Engineer: The target is the cell shape determination protein CcmA from Rhodoferax.

Target sequence: MEITDCDTLFVEGLVEATMDARLMEIAEPGAFKGSAEVDLAEIRGQFDGDLTVREKLVIYSTGCVSGKIRYGKLVIEEGGQLGGDIQFGALHSAKSASADKRMLVAAG

Starting binder: MEEVIPIVLRMRPRDRKGISREEKFRRLKLNFIDIVEKMAEKNGLEILSPIEAKQEGDIITFKVIAKKKKKKKKKG

Predicted starting complex, target first:
Amino acid sequence: MEITDCDTLFVEGLVEATMDARLMEIAEPGAFKGSAEVDLAEIRGQFDGDLTVREKLVIYSTGCVSGKIRYGKLVIEEGGQLGGDIQFGALHSAKSASADKRMLVAAG
Amino acid sequence: MEEVIPIVLRMRPRDRKGISREEKFRRLKLNFIDIVEKMAEKNGLEILSPIEAKQEGDIITFKVIAKKKKKKKKKG
């Protein structure tokens, strides 16, 4: 069920899936519902569900992201929307052999 | 008229050594089919069109049109 053959995903309509990719871009008419883990995300449409962005999450002025959201860096344009369970620290699969790591710092 | 739900996904395949471009796209098509089937089952969708696939360089676009299954007839 998890989609892993995709490097770059462009969502331009309604998609419900579980995916692991490098780059995800949601266009204005696009909507993604489900779970995604990516390195980079650029959101101009809708995302609802679990999103882990290992490096950088960009939410444009038309973008709306809700659910359980984890990120390394966050850029949000004026008008962009972000809500739900939001946490800095997308800890790169470091379900960690070293349990002492803390990602919870300087969250904006 | 019932609301139409387009399912459109454009994807670039992961670069895998020794895998032809055709095979990479075939794997992505199977991924898209799985997404569509699960969405239709989970959400009670009727698929209205065949799966359209269009390749442009290393990106392939998949599209299908769906709608929620009707419980009533068209308005007269």

Analyst: The structures are computed rather than measured, as is every verdict on whether a swap helps, hurts or preserves binding.

Engineer: The first step swaps M to Y at position 11 and R to N at position 12, in the binder's first strand. M11 packs against target C6 and L9, while R12 hydrogen-bonds to the backbone of target D7 and T8. What happens?

Analyst: Predicted binding is greatly reduced, and no reliable complex emerges. Tyrosine may fit poorly where flexible methionine sat, or asparagine may unsettle the strand pairing.

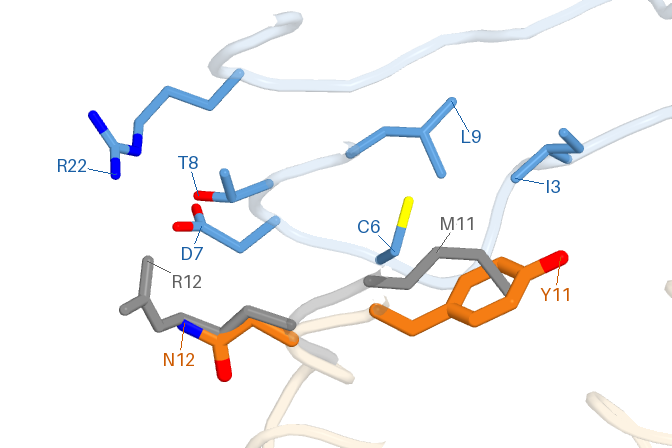
Binder swaps M11Y and R12N near target C6, D7, T8 and L9, with old side chains gray, new ones orange and target residues blue. Only one of the repeated predictions is pictured each time, with dashes for its possible hydrogen bonds; some don't hold up in repeat predictions, and the text doesn't count them.

Engineer: What about R to Y at position 10 and R to M at position 14? R10 forms a salt bridge with target E12. R14, in the following loop, forms one with target D20 and lies along target T4 through D7.

Analyst: Predicted affinity is lower. Y10 retains the backbone bond to target F10 and hydrogen-bonds to target E12, while M14 holds only target D5. Losing both salt bridges to this acidic surface may contribute.

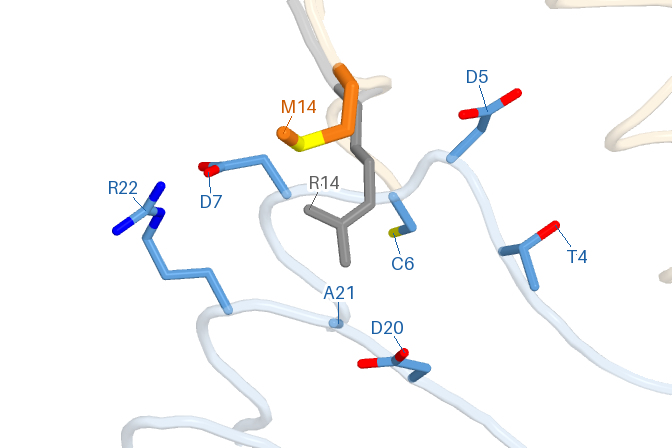
Binder swap R14M beside target T4, D5, C6, D7 and D20.

Engineer: Next come L to D at position 9 and L to K at position 28. Strand residue L9 touches target L9 and V15, and L28, in the helix, touches target D5 and C6.

Analyst: This is expected to be a much weaker binder, with no dependable placement. Charged groups are costly to bury, so aspartate probably suits that hydrophobic patch badly, though the lysine could also be responsible.

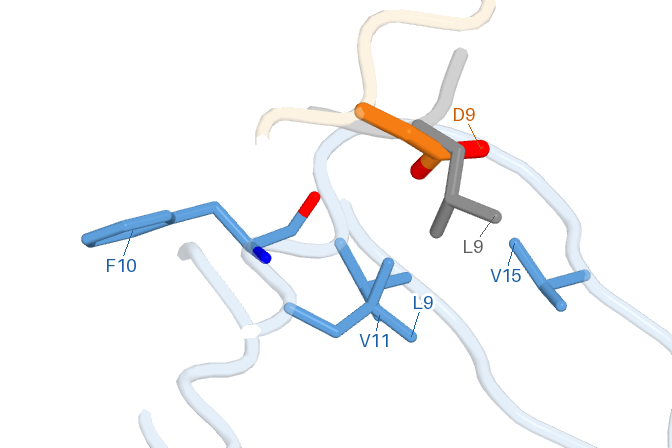
Binder swap L9D near target L9, F10, V11 and V15.

Engineer: And L to M at position 9, with R to Y at position 12? The leucine meets target L9 and V15, and the arginine pairs with target D7 and T8.

Analyst: Predicted binding is reduced. M9 has the same partners. Y12 preserves the backbone pairing but drops an additional hydrogen bond to target T8, a possible but unproven cause.

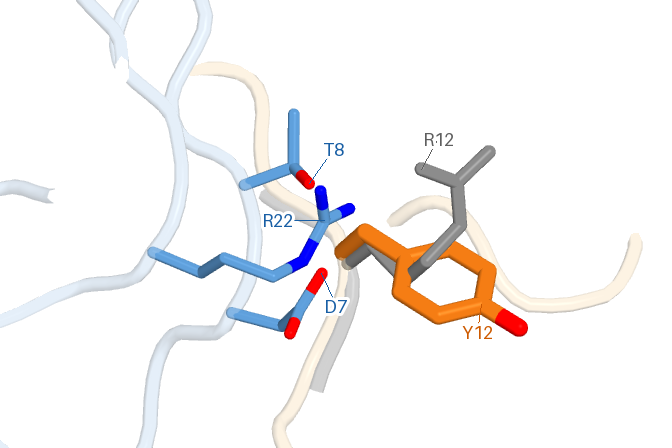
Binder swap R12Y beside target D7, T8 and R22.

Engineer: Suppose we swap L to V at position 9, again over target L9 and V15, and N to F at position 31, where the helix rests on target I3.

Analyst: Predicted affinity is higher, making this the baseline. V9 touches only target L9, F31 reaches target M19, and binder V8 gains backbone bonds to target E12 and G13, although R14 loses target D20. Valine favors strands and may help extend the pairing, but the credit belongs to the pair of swaps.

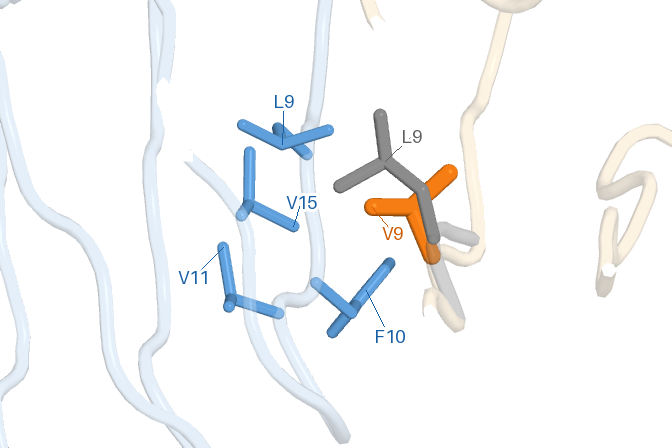
Binder swap L9V near target L9, F10, V11 and V15.

Engineer: From there, take V to A at position 8, F to D at position 31 and I to V at position 35. V8 pairs with target E12 and G13, F31 touches target M19, and I35 touches target A17.

Analyst: Predicted binding is improved, and all three carry forward. A8 keeps the backbone bonds. D31 hydrogen-bonds to the backbone of target T4 and D5, despite the latter's negative charge, and V35 meets target E2 and I3. The smaller side chains may let the target's N-terminal segment settle against the helix.

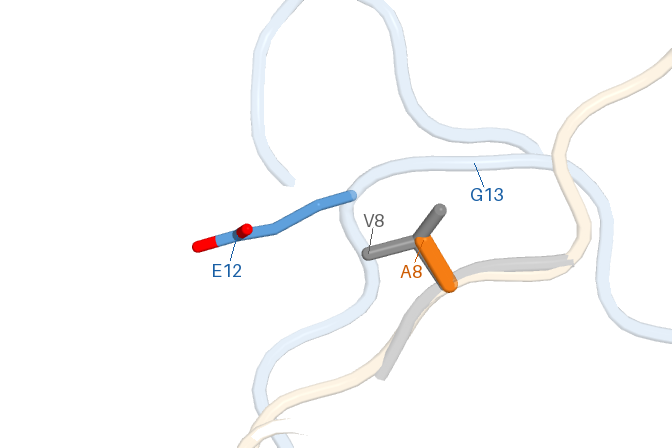
Binder swap V8A beside target E12 and G13.

Engineer: Now R to Y at position 10, P to Q at position 13 and R to H at position 14. R10 pairs with target E12, P13 grazes target D5 and D7, and R14 bonds to the backbone of target T4, D5 and D20.

Analyst: Predicted affinity is far lower, and the binder's position is uncertain. Removing two positive charges and a rigid proline may loosen the strand's end, so the baseline stays.

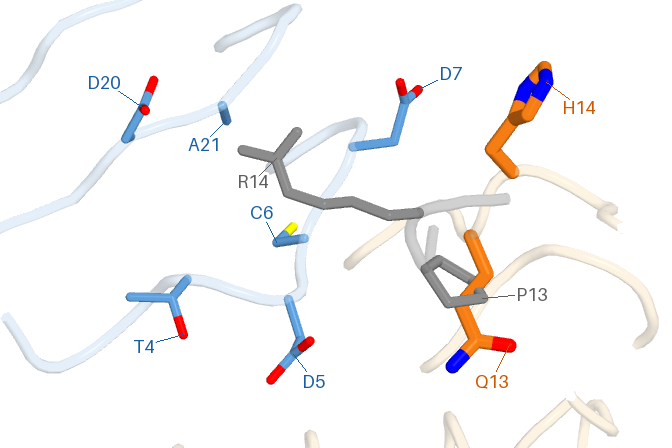
Binder swaps P13Q and R14H, laid onto the earlier design's pose, near target T4, D5, D7 and D20.

Engineer: How about R to K at position 10, R to Y at position 27 and K to V at position 38? R10 and K38 form salt bridges with target E12 and E2 respectively, and R27 leans on target D5.

Analyst: A weaker binder is expected. K10 and Y27 preserve their contacts, but V38 trades its salt bridge for packing against target M1. Less positive charge on the helix, facing acidic residues, is a plausible reason.

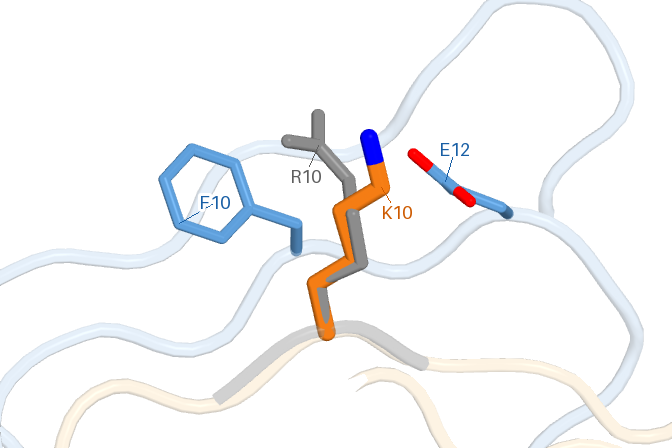
Binder swap R10K beside target F10 and E12.

Engineer: Consider A to L at position 8, L to F at position 28 and D to Y at position 31. A8 pairs with target E12 and G13, L28 touches target D5 and C6, and D31 bonds to target T4 and D5.

Analyst: Predicted binding falls sharply. L8 keeps its contacts and Y31 bonds to target T4, but neither F28 nor Y31 holds target D5. Binder R14 also loses its bonds to target T4 and D20. Together, the larger residues may displace the target's N-terminal segment.

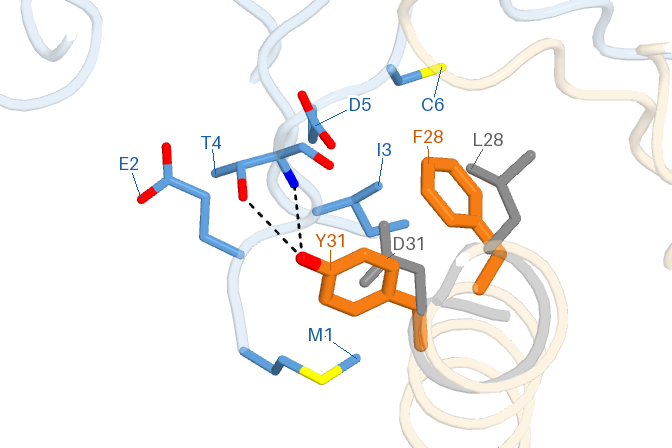
Binder swaps L28F and D31Y against target M1 through C6.

Engineer: Then R to Q at position 12, R to H at position 14 and R to Y at position 16? R12 and R16 form salt bridges with target D7 and D5 respectively, and R14 lies along target T4 through D7.

Analyst: Predicted binding is essentially unchanged, so the baseline stands. Both salt bridges vanish and Y16 finds no lasting partner, yet Q12 and H14 retain backbone bonds to target D5, D7 and T8. Backbone pairing may matter more here than charge.

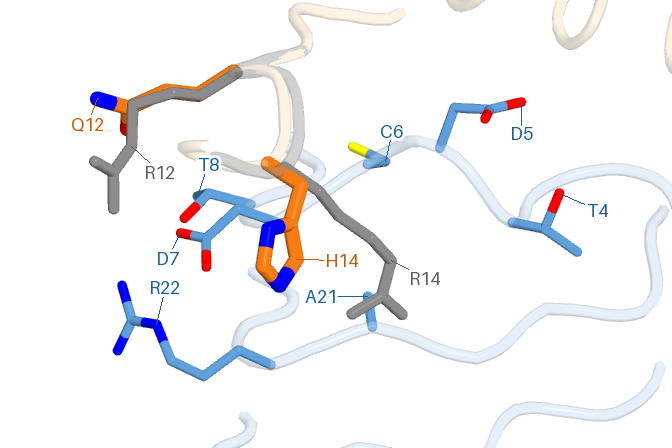
Binder swaps R12Q and R14H near target D5, D7 and T8.

Engineer: Take R to V at position 10, R to H at position 12 and D to Y at position 31. The arginines pair with target E12 and D7, and D31 bonds to target T4 and D5.

Analyst: The variant is expected to bind far more weakly, and has no trustworthy pose. Simultaneously disturbing the strand's and the helix's polar contacts may be too much.

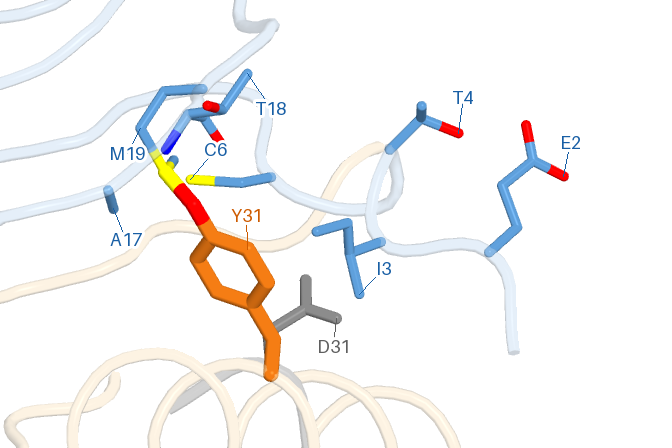
Binder swap D31Y near target E2, I3, T4 and C6.

Engineer: What of I to V at position 5, I to V at position 7 and R to Q at position 12? I5 rests on target L14, I7 brushes it, and R12 forms its salt bridge with target D7.

Analyst: Predicted affinity drops. The valines stay by target L14, and Q12 loses the salt bridge but keeps its hydrogen bonds. Since Q12 was tolerated in another combination, thinner hydrophobic packing may be the cause.

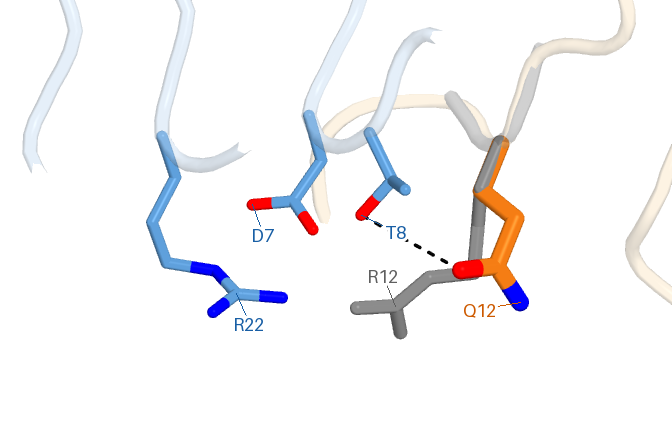
Binder swap R12Q beside target D7, T8 and R22.

Engineer: Next, I to F at position 7, which skims target L14, and D to R at position 34, where the helix touches target E2.

Analyst: Predicted binding is strongly reduced. R34 bonds to the backbone of target E2 and F7 packs against target L14, but binder I5 and P6 lose their hold on that leucine. The ring may pry this end of the strand away.

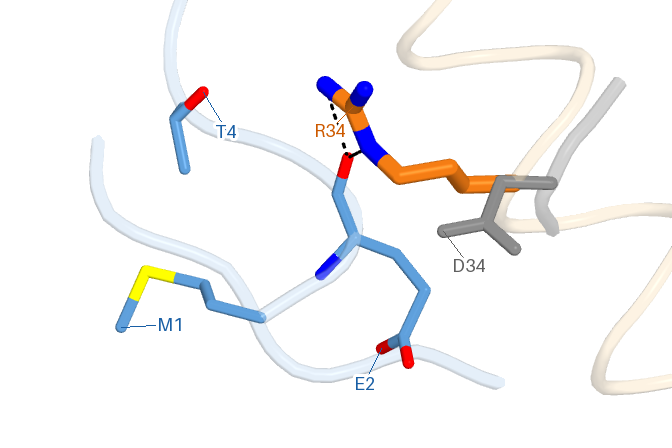
Binder swap D34R near target M1, E2 and T4.

Engineer: And I to T at position 7, beside target L14, with K to H at position 42, a helix residue salt-bridged to target E16?

Analyst: Expect a much weaker binder. T7 bonds to the backbone of target L14, while H42 hardly reaches target E16. The lost bridge may contribute, as may a polar residue where the binder's own packing could need isoleucine.

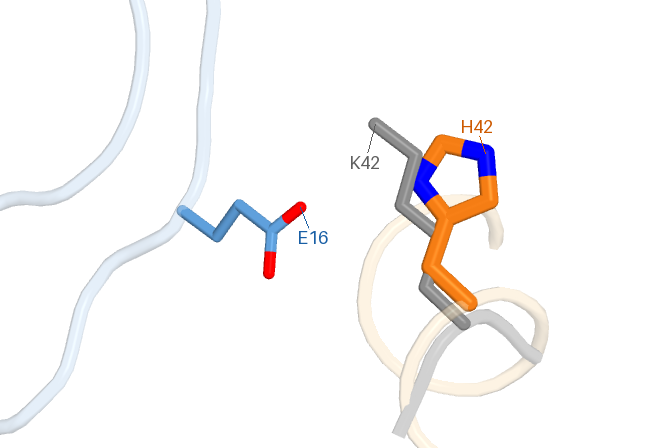
Binder swap K42H beside target E16.

Engineer: Here is R to K at position 14, D to N at position 31 and K to N at position 75. R14 bonds to target T4, D5 and D20, D31 to target T4 and D5, and K75 has no stable partner.

Analyst: Predicted affinity is lower. K14 keeps its packing but bonds only to target D5, N31 bonds to target E2 and T4, and N75 stays free. Binder R27 and L28 also lose target D5, suggesting a poorer fit against the helix.

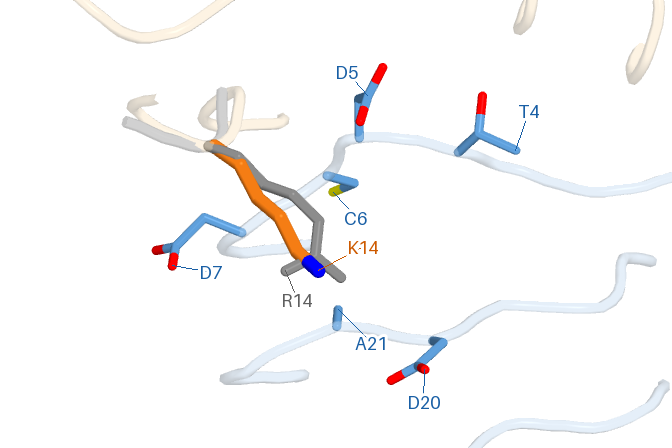
Binder swap R14K near target T4, D5, C6, D7 and D20.

Engineer: What about V to I at position 9, against target L9, and R to K at position 12, against target D7 and T8?

Analyst: These conservative swaps reduce predicted binding. I9 still touches target L9, while K12 retains only the backbone pairing. Isoleucine's extra bulk or the lost side-chain contacts could be responsible.

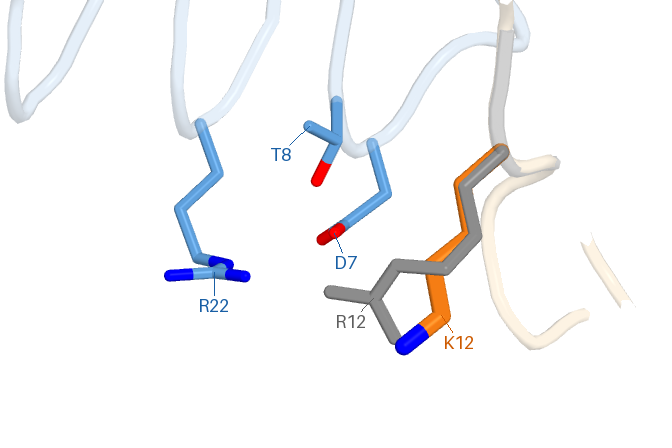
Binder swap R12K beside target D7, T8 and R22.

Engineer: Along the helix, take D to H at position 34, touching target E2, and N to G at position 43, hydrogen-bonded to target E16.

Analyst: Predicted affinity is about the same, and neither is kept. H34 still touches target E2, while G43 loses the hydrogen bond and binder K42 its salt bridge. Those links to target E16 seem dispensable here, so the bridge alone probably doesn't explain the drop with T7 and H42.

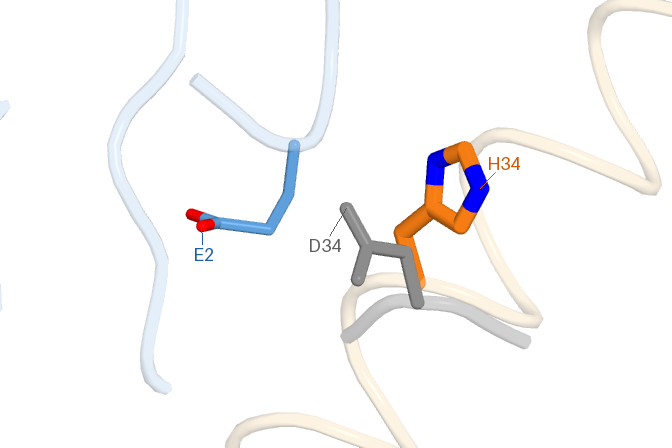
Binder swap D34H beside target E2.

Engineer: Then R to N at position 16 and R to E at position 27? Both meet target D5, R16 through a salt bridge.

Analyst: Predicted binding is far weaker. N16 hydrogen-bonds to target D5, but E27 leaves the interface and binder R14 loses target T4 and D20. Because R16 was replaceable in an earlier combination, repulsion between E27 and target D5 is the likelier explanation.

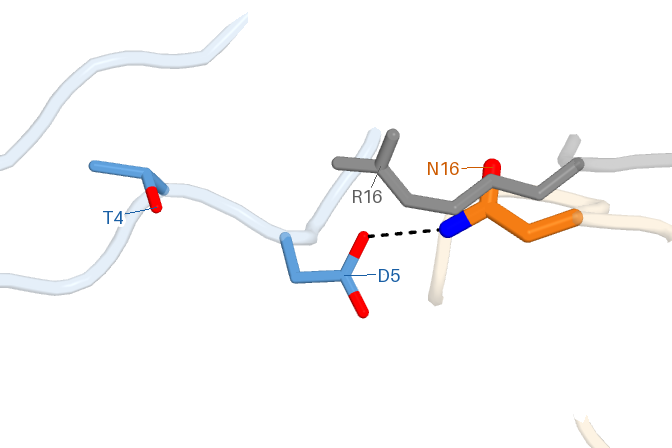
Binder swap R16N near target T4 and D5.

Engineer: How about R to K at position 14 with T to S at position 61? R14 bonds to target T4, D5 and D20, while T61, in another strand, makes no lasting contact.

Analyst: This is expected to be a stronger binder and becomes the baseline. K14 keeps target T4 through D7 but loses target D20, and S61 stays off the interface. The contacts don't explain the gain, though it suggests lysine alone wasn't behind the drop with N31 and N75.

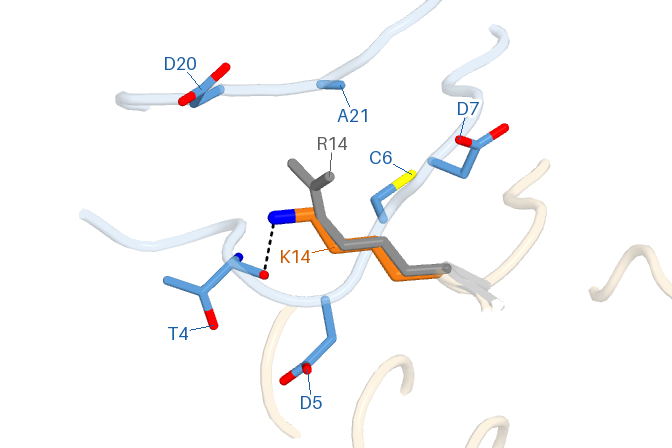
Binder swap R14K beside target T4, D5, C6, D7 and D20.

Engineer: Which design is best overall?

Analyst: That last one, carrying A8, V9, K14, D31, V35 and S61. Its modelled interface is confident, and its predicted affinity is far above the start's.

Final binder: MEEVIPIAVRMRPKDRKGISREEKFRRLKLDFIDVVEKMAEKNGLEILSPIEAKQEGDIISFKVIAKKKKKKKKKG

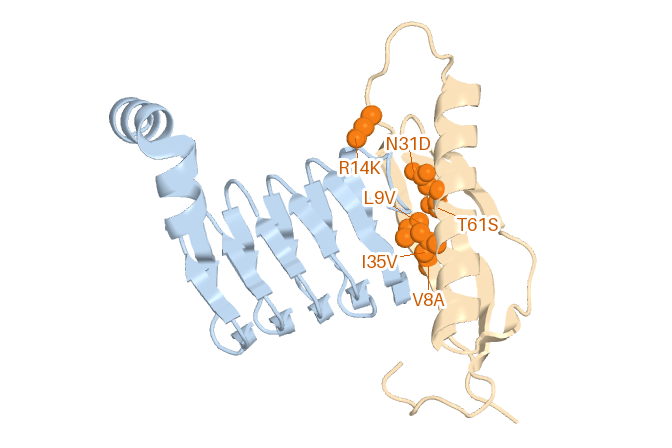
The final complex, with the target pale blue, the binder pale orange and side chains differing from the start as orange spheres.

Engineer: So what does this target want from a binder?

Analyst: The predictions favor a strand whose backbone, at binder positions 6, 8, 10, 12 and 14, pairs along the target from L14 back to D5. They favor small alanine at 8, isoleucines at 5 and 7 near target L14, and valine at 9 and methionine at 11 over target L9. Arginine suits 10 and 12, and lysine suits 14, on this acidic edge.

On the helix, they favor R27 and L28 by target D5, D31 bonding to the target backbone, compact V35 against target I3, K38 pairing with target E2, and hydrophobic M39 over target L14 and V15. Positions 16, 34 and 43 appear more forgiving.

Since swaps always came in groups, the cautions are inferences: avoid charge at 9, an acid at 27, aromatic or polar replacements at 7, and added bulk at 11 or at 28 and 31 together.